Biochemist: The target is a hydrophobic surface binding protein A-domain-containing protein from Aspergillus, and the binder is a 67-residue minibinder.
Target sequence: MQLKPLVALLTAIPVVTAATSPDTVTINDISNLTNDLKQFDAAIQSWDLQENSSPAQTMKDQANKAVQDLDQTLKDAKKIDSLTPDAQNKLVAGMQEFASVAGDVVKHMAEKQPVSDRGDGYRSLMETSNKATGLFFNELQNSLANKIPQEKVQELSGQLQGLQDGLNKAIA
Starting binder sequence: MLLDLLVSVIFFPVVFVNSKTGGDDIFEKFFRLAESYVDDSKDDKDDIEESFKEERKNYKEYRKSRK

Computed backbone of the complex, before any changes:
Amino acid sequence: MQLKPLVALLTAIPVVTAATSPDTVTINDISNLTNDLKQFDAAIQSWDLQENSSPAQTMKDQANKAVQDLDQTLKDAKKIDSLTPDAQNKLVAGMQEFASVAGDVVKHMAEKQPVSDRGDGYRSLMETSNKATGLFFNELQNSLANKIPQEKVQELSGQLQGLQDGLNKAIA
Amino acid sequence: MLLDLLVSVIFFPVVFVNSKTGGDDIFEKFFRLAESYVDDSKDDKDDIEESFKEERKNYKEYRKSRK
């Protein structure tokens, strides 16, 4: 009757809360962000441009969730010291999926919300954000050239260029 | 540095929601998060720091123009 340690061990076999390395946690966080964007994208595509509609509420909820998941991602990523080749490959794959979904979101936002429909303050904010995004993409590409295989750099660079083109259309 | 993409991309749905549905609390939460990220990164890229300072200025102007 003194098998409590063994029973606890057996019942813990399917533990999903096992401590994982910061890189694995961060890769999972990026997957959560990607899913938040997928849900946001579905809401945009359903949205009939009415502010007080169910799709509009879903867009708010998913944007809020994305901000929460971004906060978690940034916290977890700070804990990464170095990346194994396997972790690098998984991180790049995760970033590629994120960029692909983000491109869909930006495309559908541009179709539903031309920048010309807003005041000058909104336009200035979007233009400044697009400039900052371009600087981040340039820095990211340079950083990755030193850390991952050249083939993966080229693939990611193509996806980032597509995203940048979509962002330029969204503010044009 | 890899995280810069995430911050930049999430910004657009947040602004979109704010402009169409009045999610000012979501926008302010994001902005504070982005400021903290830039401050903590100790990034030696002055261009990015200048861009976030300009975004902060434009956010304050945007908020005043809305209400």
The structures are computed models, and every effect on binding is likewise a computational call, based on how a structure prediction model scored the interface; nothing here is measured.

Biochemist: I wonder if you could help me understand the effect of p.Leu3Ala, p.Ser19Glu, p.Ile26Arg and p.Glu55Phe together on how well the binder recognises the target.

Structural biologist: Predicted recognition suffers badly, so the starting design stays the reference. There, Leu3 on helix 1 touches the target's Leu74 and Ala77, Ser19 touches Tyr122, Ile26 on helix 2 touches Lys60 and Asn64, and Glu55 on helix 3 touches Thr128. The model cannot place the mutant reliably, so its new contacts are unreadable. One plausible factor is Arg26, which brings positive charge near the target's Lys60, but the four mutations can't be separated.

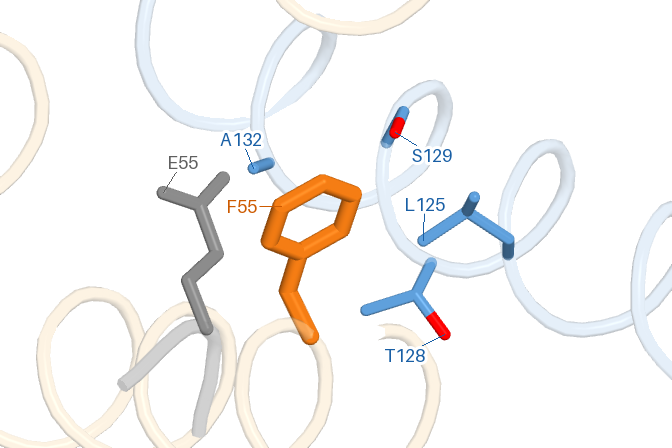
Close-up of p.Glu55Phe, with the old side chain in gray, the new one in orange and the target's Leu125, Thr128, Ser129 and Ala132 in blue. These views use one predicted model apiece and draw its polar contacts as dashes; the text goes by what most predictions agree on, which may be fewer bonds.

Biochemist: Do p.Leu6Phe on helix 1 and p.Tyr62Phe on helix 3 improve complementarity at the interface with the target?

Structural biologist: Yes, binding is predicted to improve, and both mutations enter the reference. Phe6 keeps all of Leu6's neighbours on the target: Ile30, Leu33, Met95 and Phe98. Phe62 likewise keeps Gly121, Tyr122 and Leu125. Perhaps the larger aromatic ring at position 6 fills this greasy pocket more fully, though the pair was not split.

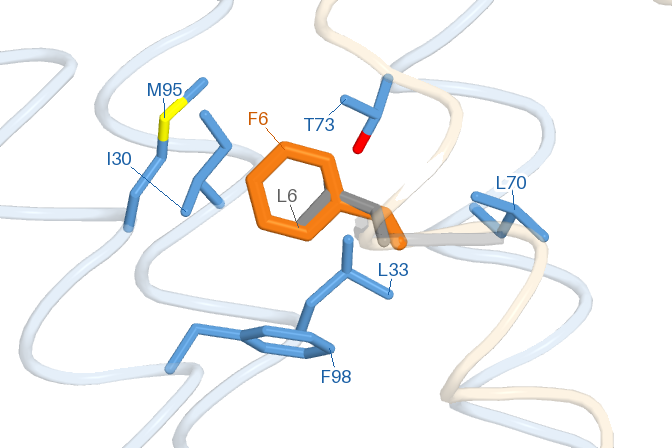
Close-up of p.Leu6Phe beside the target's Ile30, Leu33, Leu70, Thr73, Met95 and Phe98.

Biochemist: Is the combination of p.Phe6Ala and p.Ile26Thr harmful or helpful to the complex with the target?

Structural biologist: Harmful, and by a large predicted margin; the reference is unchanged. Phe6 was lying against the target's Ile30, Leu33, Met95 and Phe98, while Ile26 touched Asn64. The mutant has no dependable placement, so we can't see what replaces those contacts. Ala6 is much smaller than Phe, which probably leaves the pocket underfilled, but Thr26 may share the blame.

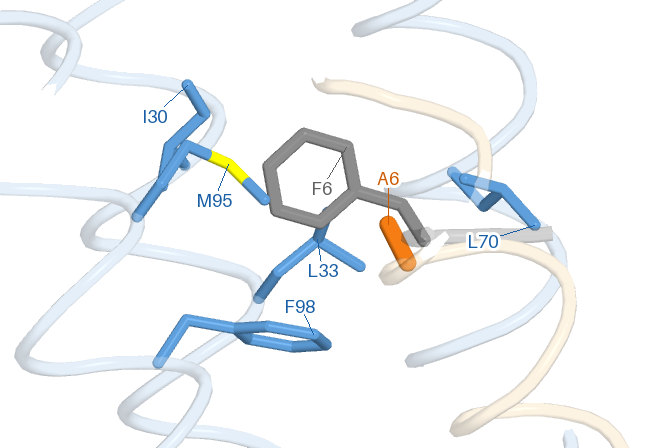
Close-up of p.Phe6Ala beside the target's Ile30, Leu33, Leu70, Met95 and Phe98.

Biochemist: Is binding to the target diminished in the variant carrying p.Lys29His and p.Tyr37Trp, both on helix 2?

Structural biologist: Yes, strongly diminished by prediction, and neither mutation is kept. In the reference, Lys29 touches the target's Val67 and Tyr37 touches Leu74. Again the mutant can't be placed with confidence. These modest contacts don't explain so large a loss, and I'd leave the cause open.

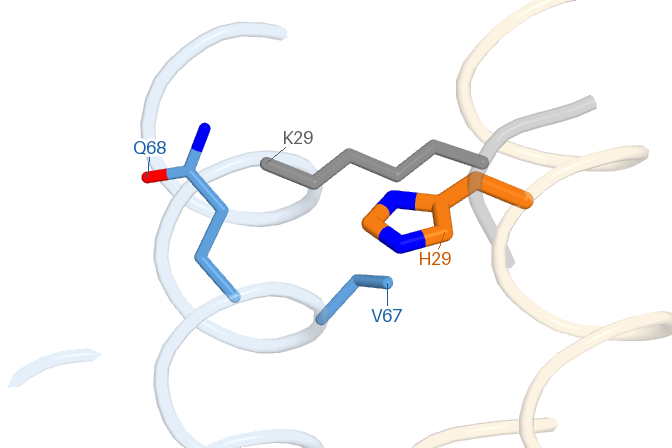
Close-up of p.Lys29His beside the target's Val67 and Gln68.

Biochemist: In what direction, if any, would p.Pro13Ile, p.Leu33Val, p.Asp44Asn and p.Ile48Leu move binding to the target?

Structural biologist: Upward, and by a large predicted step; all four join the reference. On helix 1, Pro13 touches only the target's Phe40, whereas Ile13 also reaches Leu37 and Val105. Val33 on helix 2 keeps Leu70 and Asp71. Asn44, in a loop, gains a hydrogen bond to the backbone of Leu135, and Leu48 on helix 3 adds Ala132 to Leu135 and Phe136. The broader greasy contact of Ile13 may contribute, but credit belongs to the set.

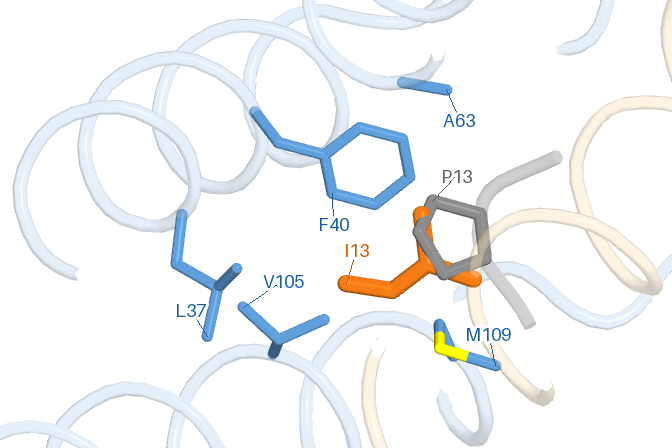
Close-up of p.Pro13Ile beside the target's Leu37, Phe40, Ala63, Val105 and Met109.

Biochemist: I wonder if you could help me understand the effect of four helix 1 mutations, p.Asp4Gly, p.Val7Ile, p.Phe12Ile and p.Ile13Pro, on how well the binder recognises the target.

Structural biologist: Predicted recognition suffers severely, and the reference stands. Pro13 falls back to touching Phe40 alone, losing the target's Leu37 and Val105. Gly4 has little left of Asp4's contact with Phe136, and Ile7 loses Phe136 while keeping Leu70 and Leu74. Ile12 trades Met126 and Ser129 for Val106 and Met109, keeping Leu167. Less hydrophobic contact around position 13 is a likely part of the loss, not a proven cause.

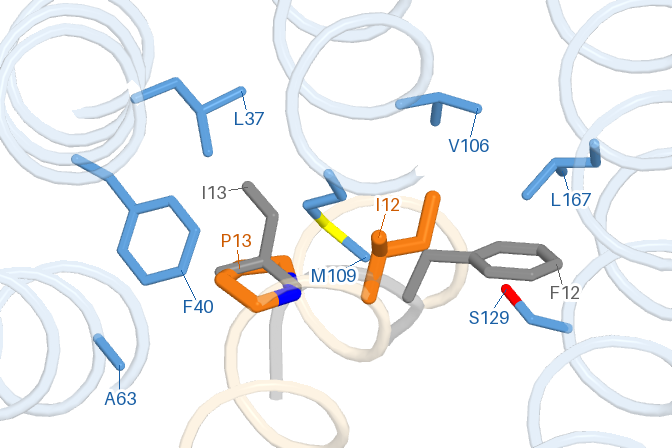
Close-up of p.Phe12Ile and p.Ile13Pro beside the target's Leu37, Phe40, Ala63, Val106, Met109, Ser129 and Leu167.

Biochemist: Do p.Met1Arg, p.Asn44Lys, p.Asn58Phe and p.Arg66Asn improve complementarity at the interface with the target?

Structural biologist: No, binding is predicted to worsen greatly, and nothing is carried forward. On helix 3, Asn58 hydrogen-bonds to the backbone of the target's Ser124 and to Thr128; Phe58 keeps only a contact with Leu125. Arg66 gives up its salt bridge with Glu51. In the loops, Met1 loses its contacts at Glu139 and Ser143, and Lys44 swaps the Leu135 hydrogen bond for contact with Glu139. The loss of several polar partners at once probably hurts, without showing which matters most.

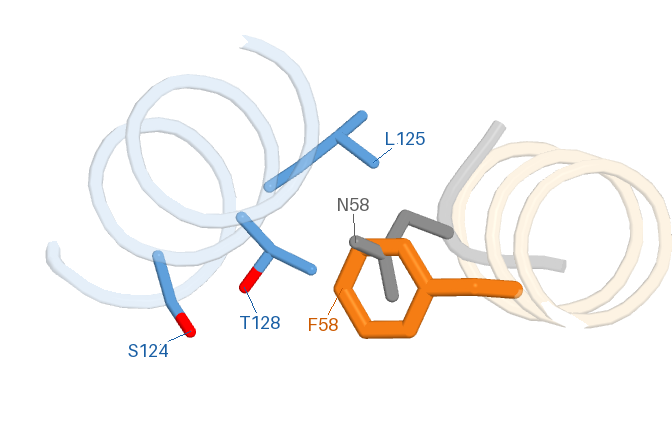
Close-up of p.Asn58Phe beside the target's Ser124, Leu125 and Thr128.

Biochemist: Is the set p.Asp4Gly, p.Leu5Phe, p.Asn44Leu and p.Leu48Lys harmful or helpful to the complex with the target?

Structural biologist: Harmful, with a large predicted loss, so the reference holds. Phe5 on helix 1 keeps the target's Met95, Phe98 and Phe137 and adds Leu160. Lys48 even gains a salt bridge with Glu139, though it drops Ala132. Against that, Gly4 nearly loses Phe136, and Leu44 lacks Asn44's hydrogen bond to Leu135. My guess is that a nonpolar side chain at 44 leaves that polar partner unsatisfied; the new salt bridge evidently doesn't compensate for the whole set.

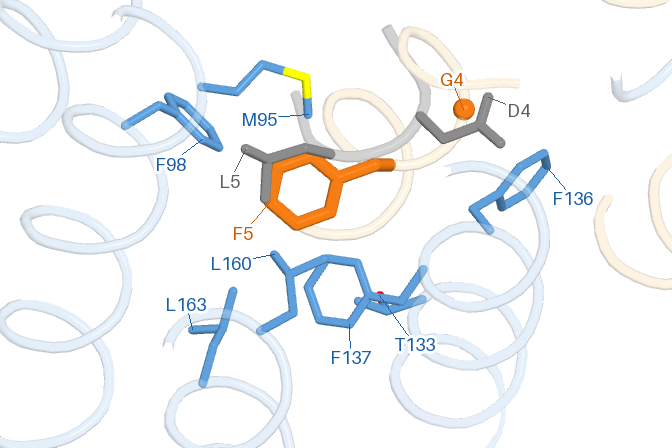
Close-up of p.Leu5Phe and p.Asp4Gly beside the target's Met95, Phe98, Thr133, Phe136, Phe137, Leu160 and Leu163.

Biochemist: Is binding to the target diminished in the variant with p.Phe16Tyr, p.Gly22Met, p.Asp43Asn and p.Phe52Ser?

Structural biologist: Yes, it is predicted to be much diminished, and the reference doesn't move. Tyr16 on helix 1 gains a hydrogen bond to the backbone of the target's Gln113 but loses Trp47. On helix 3, Ser52 drops Phe52's contact with Phe136. Asn43 removes a negative charge near the target's Glu139, and Met22 finds no lasting contact. Small, polar Ser52 is a poor substitute for an aromatic ring against Phe136, which may be one reason among several.

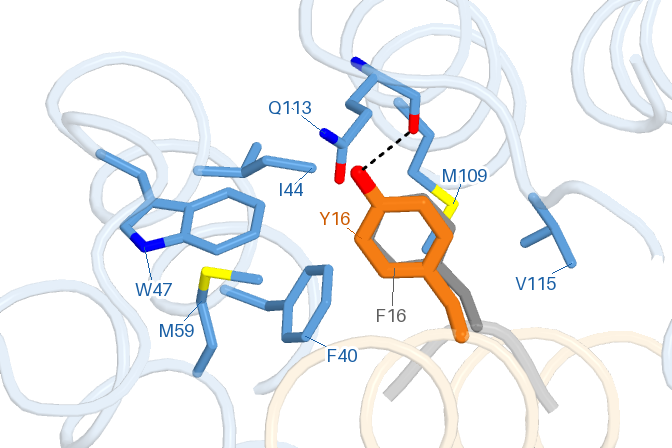
Close-up of p.Phe16Tyr beside the target's Phe40, Ile44, Trp47, Met59, Met109, Gln113 and Val115.

Biochemist: In what direction, if any, would p.Met1Ser, p.Asp4Gly, p.Phe11Met and p.Asn44Gly move binding to the target?

Structural biologist: Downward, by a plain predicted margin, leaving the reference as it was. Met11 preserves Phe11's contacts with the target's Ser129 and Ala132, and Ser1 still hydrogen-bonds to Ser143. Gly4 keeps only a trace of contact with Phe136, while Gly44 loses the hydrogen bond to Leu135. Glycine has no side chain to make such a bond, so position 44 is a reasonable suspect, as is position 4.

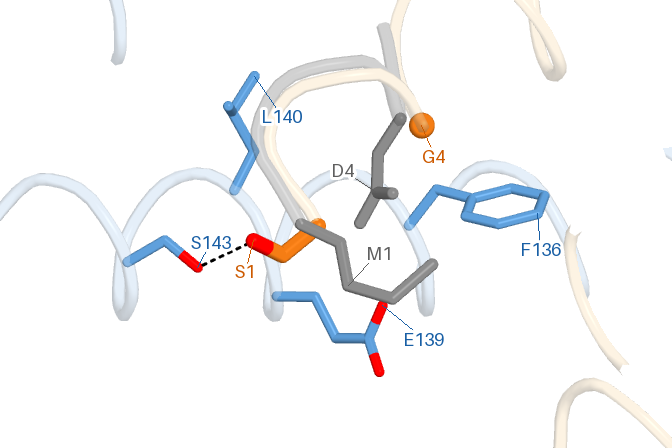
Close-up of p.Met1Ser and p.Asp4Gly beside the target's Phe136, Glu139, Leu140 and Ser143.

Biochemist: I wonder if you could help me understand the effect of p.Leu2Phe, p.Asp4Gly, p.Ile10Val and p.Thr21Gly, all on helix 1, on how well the binder recognises the target.

Structural biologist: Predicted recognition suffers plainly, and the reference is retained. Phe2 loses Leu2's contacts with the target's Leu91 and Leu144, settling for faint ones nearby. Val10 keeps Ala66 and Leu70 and adds Val67. Gly21 loses contact with Ala56 and Lys60, along with a backbone hydrogen bond to Lys60. Glycine's lack of a side chain probably weakens that end, but the contacts don't rank the four.

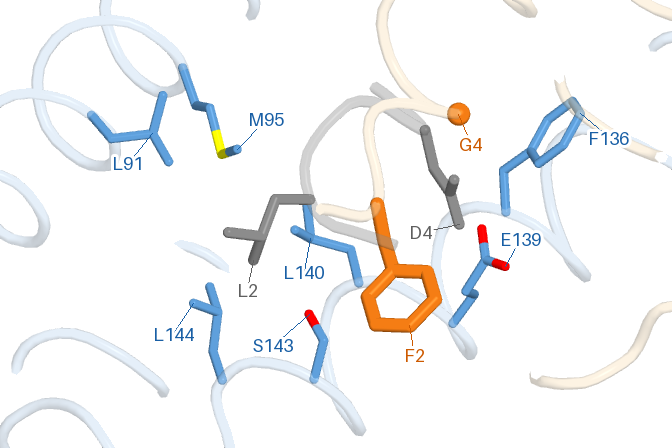
Close-up of p.Leu2Phe and p.Asp4Gly beside the target's Leu91, Met95, Phe136, Glu139, Leu140, Ser143 and Leu144.

Biochemist: Do p.Asp4Pro, p.Leu5Val, p.Ser8Ala and p.Lys29Ile improve complementarity at the interface with the target?

Structural biologist: No, binding is predicted to worsen by a wide margin, and the reference remains. Val5 leaves the target's Met95, Phe98 and Phe137 for Leu163 and Gln164. Pro4 touches Phe137 instead of Phe136 and Glu139, Ala8 holds only weakly near Thr133, and Ile29 loses Lys29's hydrogen bond to Asn64. Helix 1 seems to meet different target residues here. Proline fits poorly within helices, so Pro4 might contribute to that change.

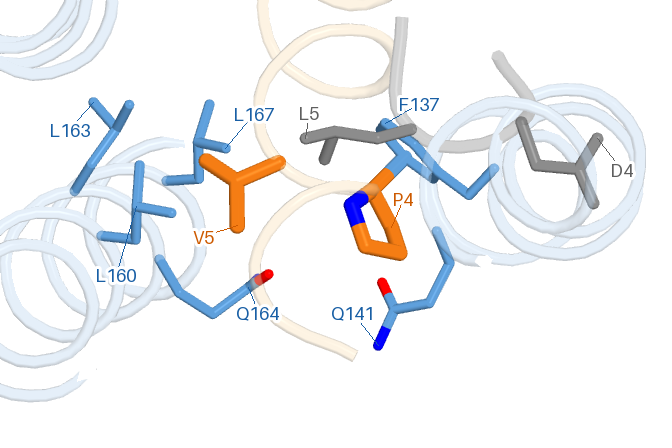
Close-up of p.Leu5Val and p.Asp4Pro, with the old binder laid onto the new pose, beside the target's Phe137, Gln141, Leu160, Leu163, Gln164 and Leu167.

Biochemist: Is the set p.Met1Ser, p.Leu2Phe, p.Phe12Pro and p.Phe16Leu harmful or helpful to the complex with the target?

Structural biologist: Helpful, by a plain predicted margin, and all four enter the reference. Phe2 now contacts the target's Thr26, Leu91 and Met95. Yet Ser1 barely reaches Leu140 and Ser143, Pro12 keeps only Leu167, and Leu16 swaps Ile44, Trp47 and Met59 for Gln113 while keeping Met109. Phe2's new hydrophobic contacts may help, but the losses elsewhere mean the contacts don't fully explain the gain.

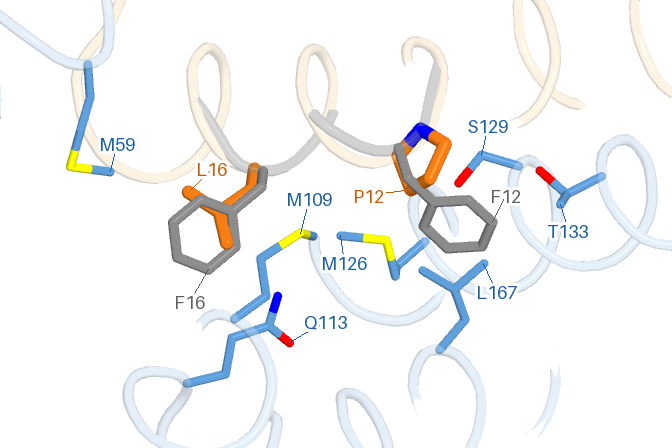
Close-up of p.Phe16Leu and p.Phe12Pro beside the target's Met59, Met109, Gln113, Met126, Ser129, Thr133 and Leu167.

Biochemist: Is binding to the target diminished in the variant with p.Ser8Gly, p.Leu16Phe, p.Ile26Leu and p.Ser51Val?

Structural biologist: No; it is predicted to be enhanced, again plainly, and the reference takes on all four. Phe16 recovers the target's Ile44, Trp47 and Met59 and keeps Met109. Leu26 exchanges Lys60 for Ala63 and Val67, and Val51 on helix 3 firms up contact with Thr128, Lys131 and Ala132. Gly8 loses side-chain contacts but keeps its backbone hydrogen bond to Thr133. The aromatic ring back at 16 plausibly suits that hydrophobic patch, though the gain is shared.

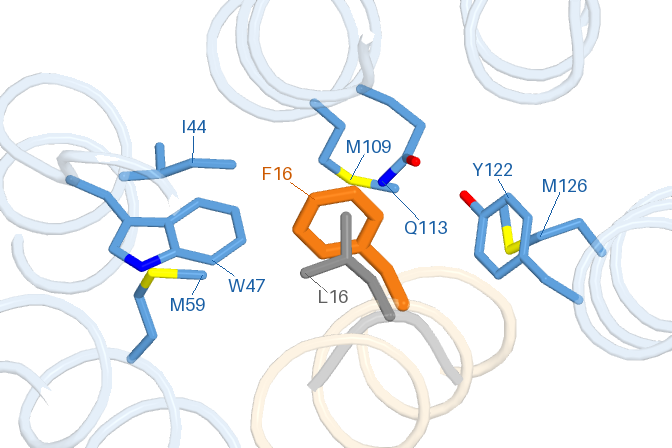
Close-up of p.Leu16Phe beside the target's Ile44, Trp47, Met59, Met109, Gln113, Tyr122 and Met126.

Biochemist: In what direction, if any, would p.Phe11Met and p.Lys20Leu, both on helix 1, move binding to the target?

Structural biologist: No clear direction; predicted binding stays about where it was, and the reference is kept unchanged. Met11 holds the same target residues as Phe11, Ser129 and Ala132. Leu20 keeps Trp47 but loses Tyr122. Met and Phe are both large and hydrophobic, which may be why 11 tolerates the swap.

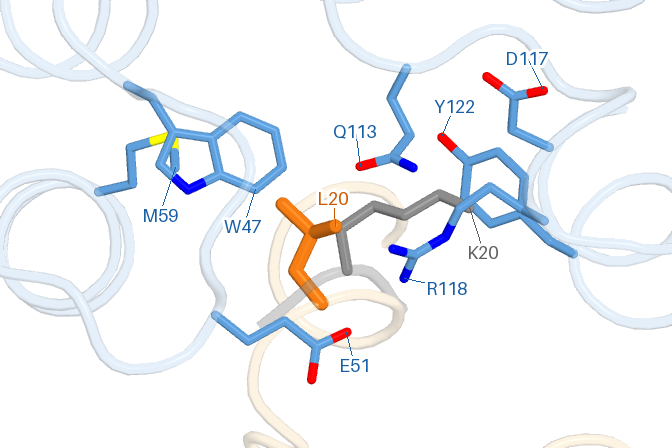
Close-up of p.Lys20Leu beside the target's Trp47, Glu51, Met59, Gln113, Asp117, Arg118 and Tyr122.

Biochemist: I wonder if you could help me understand the effect of p.Ser1Ile, p.Ile13Leu, p.Phe16Ala and p.Phe52Ile on how well the binder recognises the target.

Structural biologist: Predicted recognition suffers heavily, so none is adopted. Ala16 retains the target's Met109 but loses Ile44, Trp47 and Met59. Leu13 keeps Phe40 without Leu37 or Val105, Ile52 loses Phe136, and Ile1 gives up a backbone hydrogen bond to Ser143. Ala16 is probably too small to cover its patch, but three other contact losses come with it.

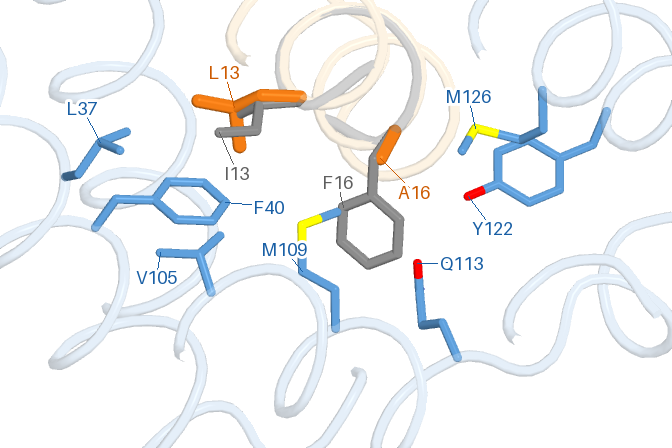
Close-up of p.Phe16Ala and p.Ile13Leu beside the target's Leu37, Phe40, Val105, Met109, Gln113, Tyr122 and Met126.

Biochemist: Do p.Ser1Tyr, p.Leu3Gly, p.Ile10Leu and p.Val15Phe improve complementarity at the interface with the target?

Structural biologist: No, binding is predicted to worsen greatly, and the reference stands. Gly3 all but loses the target's Leu74 and Ala77. Phe15 keeps Leu125 and Ser129 but drops Met126, Leu10 adds Ala66 to Leu70, and Tyr1 touches Ser143 and Lys147 without the backbone hydrogen bond. Removing Leu3's hydrophobic side chain is a likely contributor, not an isolated cause.

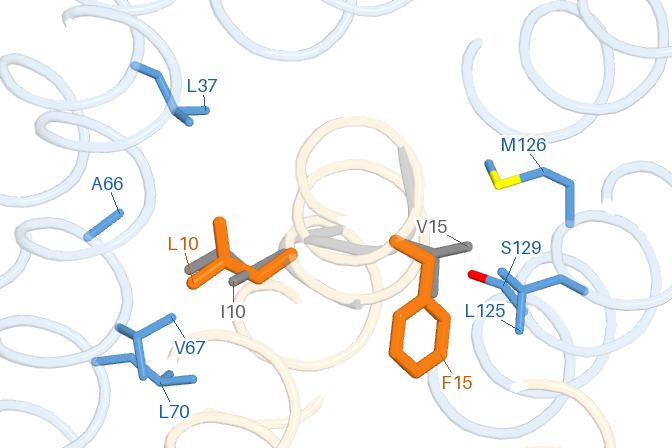
Close-up of p.Ile10Leu and p.Val15Phe beside the target's Leu37, Ala66, Val67, Leu70, Leu125, Met126 and Ser129.

Biochemist: Which design is the overall best, then?

Structural biologist: The reference that took on p.Ser8Gly, p.Leu16Phe, p.Ile26Leu and p.Ser51Val. It is predicted to bind far better than the starting design, and its modelled interface is confident.
Final binder sequence: SFLDLFVGVIFPIVVFVNSKTGGDDLFEKFFRVAESYVDDSKDNKDDLEEVFKEERKNYKEFRKSRK

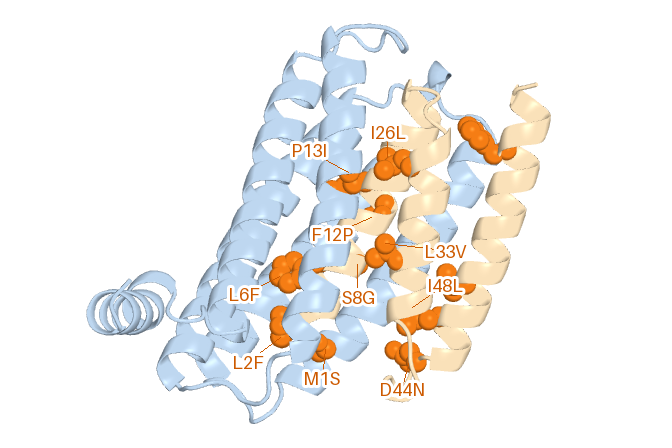
The whole final complex, with the target in pale blue, the binder in pale orange and the side chains that differ from the start as orange spheres.

Biochemist: What does this target want from a binder?

Structural biologist: The predictions favor a greasy helix 1 laid along the target's hydrophobic groove. Leu3, Leu5, Phe6, Ile13 and Phe16 carry much of it, and they call for well-fitted hydrophobic side chains. Ala or Gly at 3, Ala at 6, and Pro or Leu at 13 all appear in losing sets. Phe looks best at 16, where Tyr and Ala sit in losing sets, though Leu was tolerated in one improved set. Position 11 accepts Phe or Met.

On helix 2, keep 26 hydrophobic, as Ile or Leu rather than Arg or Thr, and keep Lys29, since His and Ile both came with losses. On helix 3, Phe52 suits the target's Phe136 better than Ser or Ile appears to.

Polar positions matter too: Asn44 for Leu135, Asn58 for Ser124 and Thr128, and Arg66 for Glu51. Keep Asp4 as well, despite its closeness to the target's Glu139, because every set replacing it with Gly or Pro fared worse. Avoid shrinking the hydrophobic contacts or stripping out those polar partners. Most of these mutations were tested in company, so treat each position as a well-supported suspicion, not a settled rule.